Fitting an antibody to myotubularin-related protein 9

How can an antibody grip a surface where oily and charged side chains lie side by side? This site on myotubularin-related protein 9 consists of beta strands and an adjoining loop, with valine, leucine and isoleucine scattered among acidic and basic residues. Covering nonpolar groups is generally favorable, but stripping water from a charge is costly unless the binder offers it a partner.

The target sequence is: MEFAELIKTPRVDGVVLHRPFLPTVEGTLCLTGHHLILSSRQDNTEELWLLHSNIDSIEKRFVGSLGSIIVKCKDLRVIQLDIPGMDECLNIASSIEVKASAPDLHHDP

The starting antibody variable domains are: VH: QVQLVQSGAEVKKPGASVKVSCKASGYTLIFNAISWVRQAPGQGLEWMGWIIARYGLTNYAQKLQGRVTMTTDTSTSTAYMELRSLRSDDTAVYYCARSEGPYLEAFDLWGRGTLVTVSS VL: DIQMTQSPSSVSASVGDRVTITCRASQGISFLLAWYQQKPGKAPKLLIYAADILQSGVPSRFSGSGSGTDFTLTISSLQPEDFATYYCQQDYQVPYTFGGGTKVEIK

The predicted pose of the binder on its target:
Amino acid sequence: MEFAELIKTPRVDGVVLHRPFLPTVEGTLCLTGHHLILSSRQDNTEELWLLHSNIDSIEKRFVGSLGSIIVKCKDLRVIQLDIPGMDECLNIASSIEVKASAPDLHHDP
Amino acid sequence: QVQLVQSGAEVKKPGASVKVSCKASGYTLIFNAISWVRQAPGQGLEWMGWIIARYGLTNYAQKLQGRVTMTTDTSTSTAYMELRSLRSDDTAVYYCARSEGPYLEAFDLWGRGTLVTVSS
Amino acid sequence: DIQMTQSPSSVSASVGDRVTITCRASQGISFLLAWYQQKPGKAPKLLIYAADILQSGVPSRFSGSGSGTDFTLTISSLQPEDFATYYCQQDYQVPYTFGGGTKVEIK
Repeated sequence: MEFAELIKTPRVDGVVLHRPFLPTVEGTLCLTGHHLILSSRQDNTEELWLLHSNIDSIEKRFVGSLGSIIVKCKDLRVIQLDIPGMDECLNIASSIEVKASAPDLHHDP
Repeated sequence: QVQLVQSGAEVKKPGASVKVSCKASGYTLIFNAISWVRQAPGQGLEWMGWIIARYGLTNYAQKLQGRVTMTTDTSTSTAYMELRSLRSDDTAVYYCARSEGPYLEAFDLWGRGTLVTVSS
Repeated sequence: DIQMTQSPSSVSASVGDRVTITCRASQGISFLLAWYQQKPGKAPKLLIYAADILQSGVPSRFSGSGSGTDFTLTISSLQPEDFATYYCQQDYQVPYTFGGGTKVEIK
């Protein structure tokens, strides 16, 4: 398995992050082997770094082509990711489910 | 400070229409839904629908389809709910609400409510 | 539509009592449940979202639990200001239905 395949696995621009009591953030979502990361282009915006192993469950929602993923964490945080594009949302959700639930944290190409 | 300011009480006859306004004060809503919830006197809460202005998306409770229209005016940061063909069982307090948090319909910000009375 | 069945419809309790309110969904709703408090003449106030997460500014005597179909709101030590009607609401699928409410009365 090439390292490039891991880098190309879900990177989505234009994702909107909702968090309780914090302003919404638009940025780029990346999934790594260990983290779900949202980065904004604004200099003073902190990145979201969320361990896959801290994710308890997710739920998906669709309205038109807008997909949303609601992520509940084991430490009782909840976030929502609004992802433009149904296929992109489904791919991200599947990747999160695999990485969050796996006792063996690898995944096959 | 962010608040939702609703229009005043209205008295209507059966068959008329009502349009309730909900102005977001202190902030322009872009990504979050504005939802409408009503409560008949002495009764529980009933979700009516929501609108997200940025995406041009609406979603209405099926029992109200065809009678309700939700709109926004982004230049005034105001949402509207219009209910047509009013019946006496539409007498209720009508709330607008939104969520700052991660889920579309867990409402942490509510208007004060607008009483609409439908009587002959 | 998902029906939300709340019980009891009312409860009468003393200051300091533990009060438990249950909410049952007619189908699985995962963790997508909120609890609201409403006092007469006022809009509802969010207490708990995502089944068990306490809204900012809500006293820690309030707690939520459950997932799937069965959910509970607990007030660990009832205070005079907790006299109100409590509603659950699912936000799993439209229409986002509310429970019928539970009126909590202070003896």

All structures and effects on binding described here come from computational prediction, and none was measured at the bench. The prefixes H: and L: mark the binder's heavy and light chains, target residues have no prefix, and numbering runs sequentially along each chain. Each mutant is built on and compared with the best design so far, called the incumbent.

What happens when H:P102L replaces a proline resting against Gln80, while L:D52E lengthens an aspartate that forms a salt bridge with Lys72? The pair is predicted to weaken binding, so the starting design remains the incumbent. The mutant cannot be placed reliably on the target. Lost loop rigidity or a poorly spaced charge pair could be responsible.

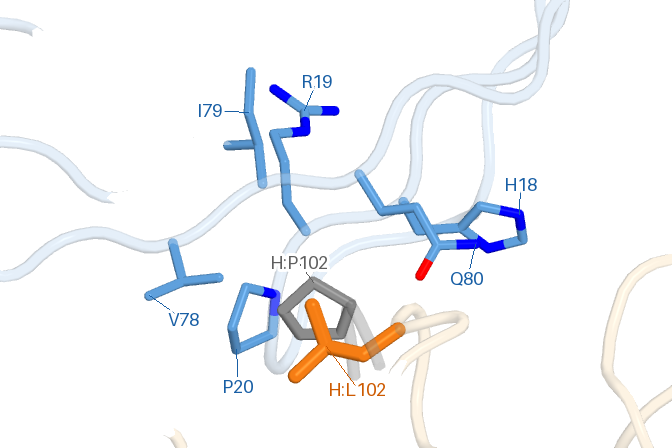
H:P102L is shown near Pro20, Val78 and Gln80, with the old side chain in gray, the new one in orange and target residues in blue. Dashes in these pictures mark polar contacts in a single prediction; some don't hold up in repeat predictions, and the text doesn't count them.

L:Leu32 lies against Glu59 and Ile70, and the backbone of L:Tyr92 hydrogen-bonds to Arg61. How do L:L32R and L:Y92I fare together? This mutant is expected to be a weaker binder and is set aside. No dependable pose emerges. Although arginine could in principle pair with Glu59, it may be a poor substitute for leucine beside the nonpolar Ile70.

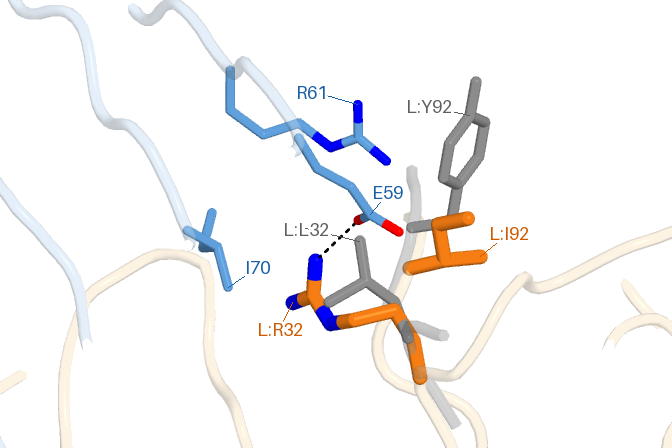
L:L32R and L:Y92I are shown with Glu59, Arg61 and Ile70.

What about adding charges to the third heavy-chain loop, CDR-H3, with H:G101K at a glycine that grazes His18 and H:Y103D at a tyrosine covering Ile70 and Gln80? The mutant is predicted to bind far worse, and the incumbent stays. Its contacts are uncertain, but lysine may crowd the loop, and aspartate would be costly to bury against Ile70.

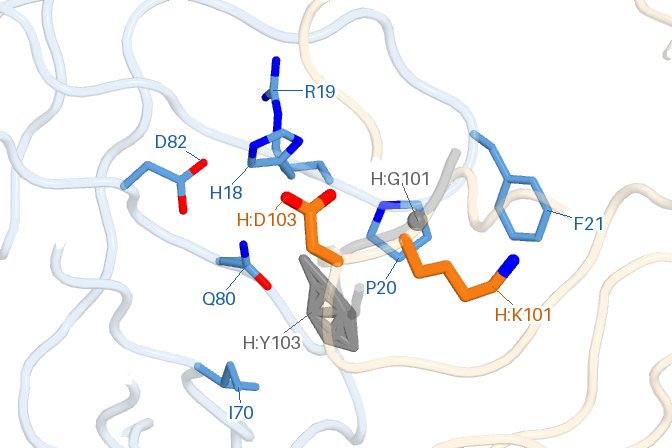
H:G101K and H:Y103D appear with target residues including His18, Ile70, Gln80 and Asp82.

H:Leu57 touches Val63, H:Pro102 touches Gln80, and H:Tyr103 touches Ile70 and Gln80. What follows from combining H:L57I, H:P102F and H:Y103G? The changes are predicted to strengthen binding, and all three enter the new incumbent. H:Ile57 keeps the Val63 contact, H:Phe102 spreads across Arg61, Val63, Leu66, Gly67 and Ser68, and H:Gly103 only brushes the target. Elsewhere, H:Glu100 gains a hydrogen bond to His18 and L:Ile53 reaches Arg77. Glycine may give the new ring room to settle on the strands, though no change is tested alone.

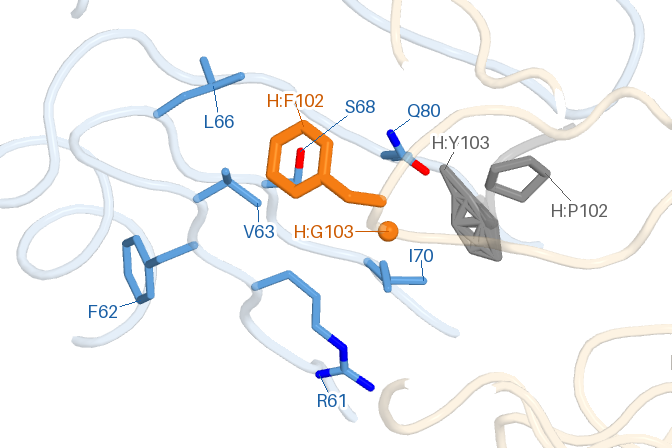
H:P102F and H:Y103G are shown among Arg61, Val63, Leu66, Ser68, Ile70 and Gln80.

H:Glu100 now hydrogen-bonds to His18 and the backbone of Phe21, while L:Ala50 touches Lys72 and bonds to it through its own backbone. What do H:E100V and L:A50G do? They are predicted to weaken binding and are dropped. H:Val100 has no stable contact, and L:Gly50 keeps the backbone bond but loses the packing. The binder shifts, with H:Phe102 leaving Arg61 and Val63 for Arg19 and Pro20. The glutamate's hydrogen bonds, which a valine side chain cannot make, may help position the loop.

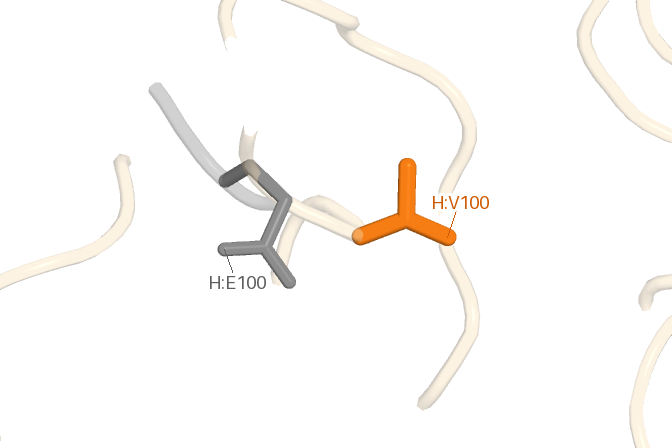
H:E100V is shown with no target residue near enough to draw.

Suppose H:F102S removes the ring lying over Val63, Leu66 and their neighbors, while L:L32Y puts a ring where leucine meets Glu59 and Ile70. How does the trade work out? The mutant is expected to be a much weaker binder, leaving the incumbent in place. It has no trustworthy pose. Serine probably cannot cover the patch that phenylalanine does, and tyrosine may be too bulky for the leucine's space.

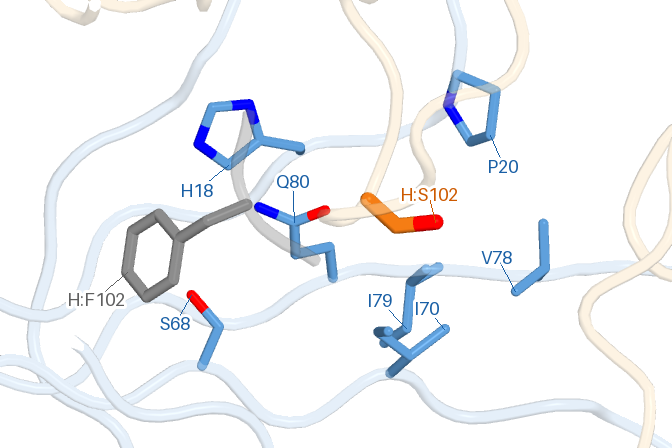
H:F102S is shown with target residues including Ser68, Ile70 and Gln80.

H:Arg54 skims Val16, L:Phe31 covers Ser57, Glu59, Ile70 and Lys72, and L:Ala50 sits against Lys72. What is the effect of H:R54L, L:F31I and L:A50W? Binding is predicted to weaken greatly, and none is kept. With no reliable structure, one can only infer that isoleucine loses the ring's broad coverage, or that tryptophan overfills the space beside Lys72.

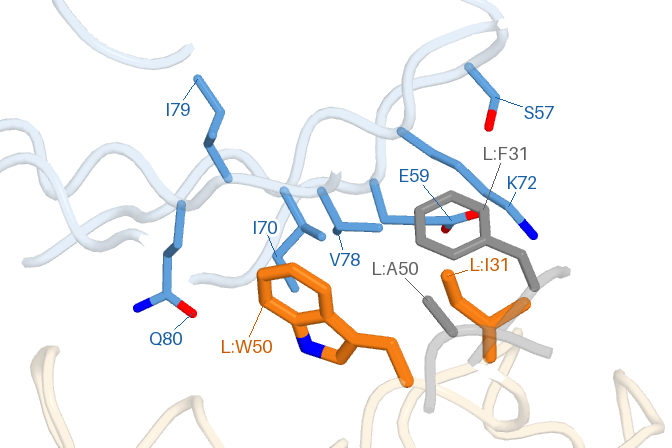
L:A50W and L:F31I appear with Ser57, Glu59, Ile70, Lys72 and Val78.

H:Phe102 lies over a patch that includes Arg61, Val63 and Leu66, and L:Ile53 rests against Lys72, Leu76, Arg77 and Val78. What if H:F102R and L:I53T make both positions polar? The mutant is predicted to bind far worse, and neither change is carried forward. How it sits on the target is unclear. Arginine may be repelled by Arg61, and the smaller threonine probably covers Leu76 and Val78 less well than isoleucine does.

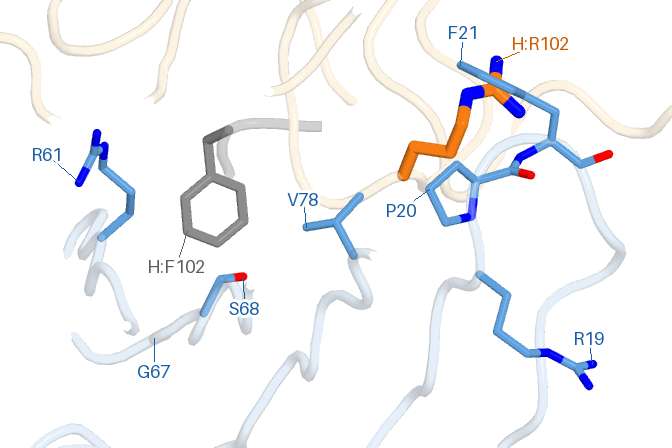
H:F102R is shown with target residues including Arg19, Pro20, Arg61 and Ser68.

Neither H:Ile52 nor L:Gln93 makes a lasting contact with the target. What comes of H:I52Y and L:Q93E? This mutant is predicted to bind better and becomes the incumbent. H:Tyr52 hydrogen-bonds to His18 and Asp82, while L:Glu93 still has no steady partner. H:Arg54 also takes over from H:Phe31 against Val16. Tyrosine's longer reach and polar tip offer a plausible explanation, although the added charge may contribute.

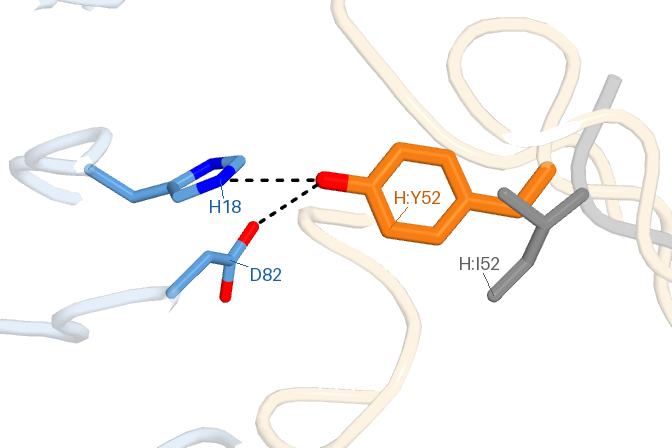
H:I52Y is shown with His18 and Asp82.

In this incumbent, the backbone of H:Gly101 bonds to Gln80, and L:Asp52 still pairs with Lys72. What if H:G101E adds one acid while L:D52T removes another? The result is expected to be a far weaker binder and is discarded. Its placement is unresolved. Threonine cannot preserve the salt bridge, and glutamate may disturb a loop shape that glycine permits.

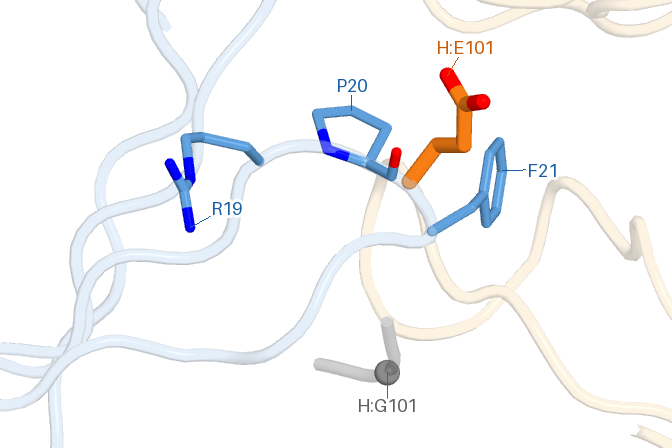
H:G101E is shown beside Arg19, Pro20 and Phe21.

H:Leu104 touches Ile70 and Val78, L:Ala50 touches Lys72 and Val78, and the backbones of these two residues and L:Tyr92 bond to Gln80, Lys72 and Arg61, respectively. How does the binder respond to H:L104P, L:A50Y and L:Y92Q? It is predicted to bind much worse, so the incumbent stands. No convincing complex is obtained. Proline lacks a backbone amide hydrogen and may disrupt the bond to Gln80, while tyrosine, like tryptophan earlier, may not fit in the alanine's place.

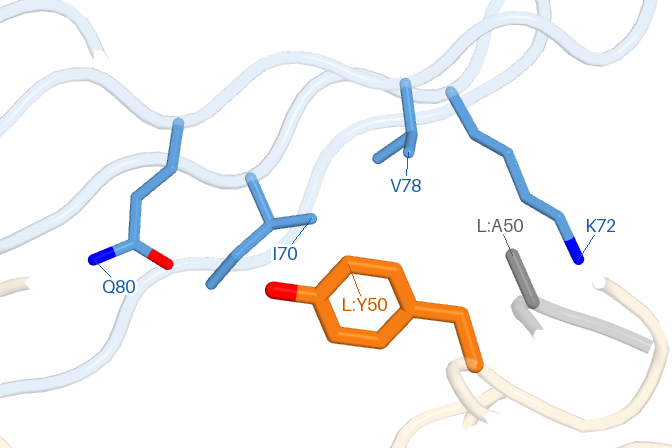
L:A50Y is shown with Ile70, Lys72, Val78 and Gln80.

H:Phe31 now only grazes His18 and Thr24, and H:Glu105 has no consistent contact. Where do H:F31D and H:E105Q lead? They are predicted to strengthen binding, and both are carried forward. H:Asp31 sits against Thr24 and hydrogen-bonds to it, while H:Gln105 lightly touches Arg61. H:Trp50 gains contact with Val63 and H:Phe102 with Asp82, and a backbone bond to Gln80 passes from H:Gly101 to H:Glu100, although some contacts with Phe21 are lost. A small polar group seems to suit Thr24 better than an underused ring.

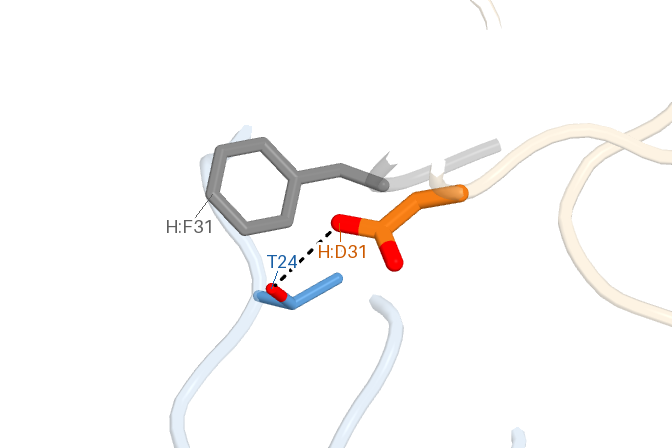
H:F31D is shown beside Thr24.

H:Gly101 is left just brushing His18, as L:Tyr96 brushes Arg61. What happens with H:G101F and L:Y96R? The mutant is predicted to bind worse and is not retained. H:Phe101 lies against His18, Arg19, Pro20, Val78 and Gln80, and H:Phe102 gains a backbone bond to Gln80. However, H:Glu100 loses its bonds to His18 and Gln80, and L:Arg96 brings a positive charge close to Arg61. Repulsion and lost bonds probably outweigh the added packing.

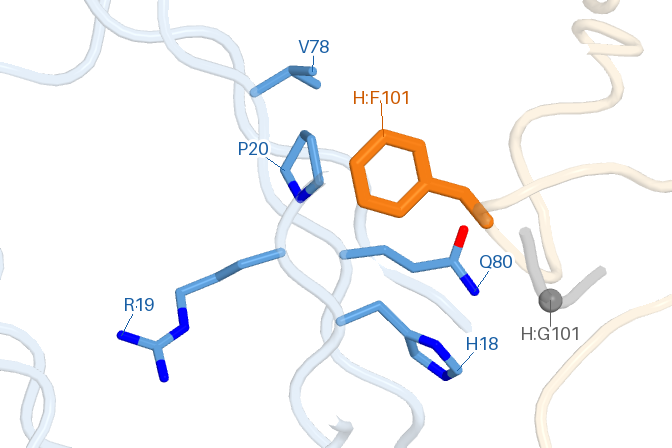
H:G101F is shown with His18, Arg19, Pro20, Val78 and Gln80.

L:Phe31 spans Ser57, Ile58, Glu59, Ile70 and Lys72, and L:Leu32 rests on Glu59. How do the smaller residues of L:F31L and L:L32G perform? They are predicted to weaken binding sharply, and the incumbent is unchanged. L:Leu31 makes only a backbone hydrogen bond to Glu59, and L:Gly32 scarcely reaches Arg61. L:Asp91 gains a salt bridge to Arg61, but this apparently cannot repay the lost packing, which extends to H:Phe102 on Val63.

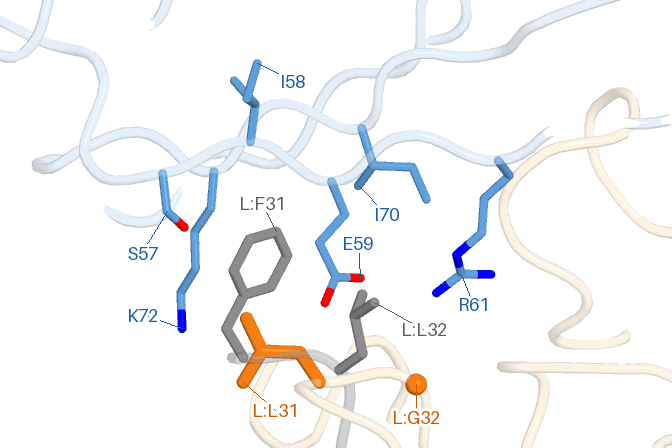
L:F31L and L:L32G appear with Ser57, Ile58, Glu59, Arg61, Ile70 and Lys72.

What about H:L29F and L:I29V, which alter two nonpolar residues that have no steady contact with the target? This mutant is expected to be a stronger binder and becomes the incumbent. Neither new residue settles against the target, so direct contacts do not explain the result. Elsewhere, H:Asp31 gains a hydrogen bond to the backbone of Thr24, H:Arg54 bonds to Thr24, and H:Glu100 meets Pro20. Meanwhile, H:Gly103 loses a backbone bond to Gln80 and L:Ser56 leaves Phe21. The changes may adjust the loops from within.

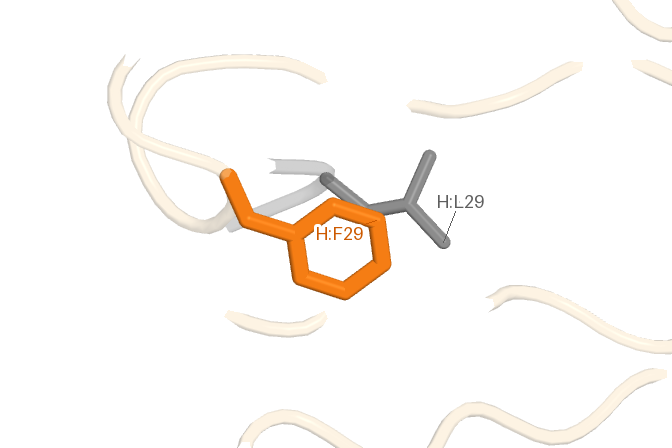
H:L29F is shown with no target residue in drawing range.

This last incumbent is the best design overall and is predicted to bind far better than the start, with a confidently modelled interface. It carries H:L29F, H:F31D, H:I52Y, H:L57I, H:P102F, H:Y103G, H:E105Q, L:I29V and L:Q93E. The hydrogen bonds first seen for H:Tyr52 are not among its contacts, leaving that residue's role uncertain.

Its sequences are: VH: QVQLVQSGAEVKKPGASVKVSCKASGYTFIDNAISWVRQAPGQGLEWMGWIYARYGITNYAQKLQGRVTMTTDTSTSTAYMELRSLRSDDTAVYYCARSEGFGLQAFDLWGRGTLVTVSS VL: DIQMTQSPSSVSASVGDRVTITCRASQGVSFLLAWYQQKPGKAPKLLIYAADILQSGVPSRFSGSGSGTDFTLTISSLQPEDFATYYCQQDYEVPYTFGGGTKVEIK

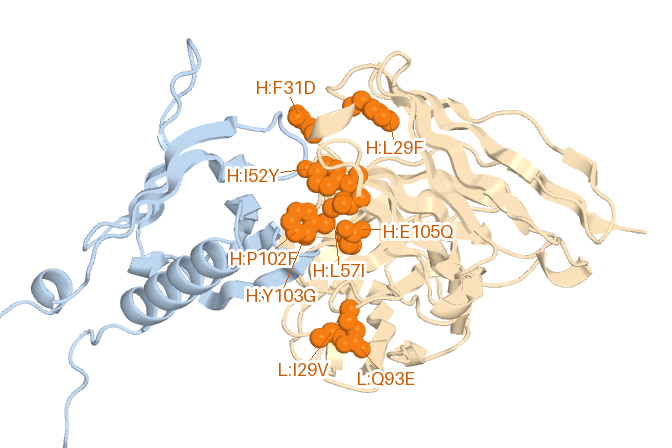
The whole final complex is shown with the target in pale blue, the binder in pale orange and side chains that differ from the start as orange spheres.

What, then, does this target want? Since changes always come in groups, preferences at single positions are inferences. The predictions favor aromatic rings on the strands, with H:Phe102 over Val63 and Leu66, next to a small H:Gly103, and L:Phe31 over Ile70 and its neighbors. Aliphatic side chains support them: H:Ile57 at Val63, L:Leu32 at Ile70, and L:Ile53 at Leu76 and Val78. Around this packing they favor matched polar groups, with L:Asp52 at Lys72, H:Glu100 at His18, and H:Asp31 and H:Arg54 at Thr24, plus backbone bonds to Arg61, Lys72 and Gln80.

The predictions also favor keeping glycine at H:101 and alanine at L:50. They argue against replacing either of the two phenylalanines on the strands, putting proline at H:104, adding positive charge beside Arg61, or giving up well-placed hydrogen bonds merely to cover more surface.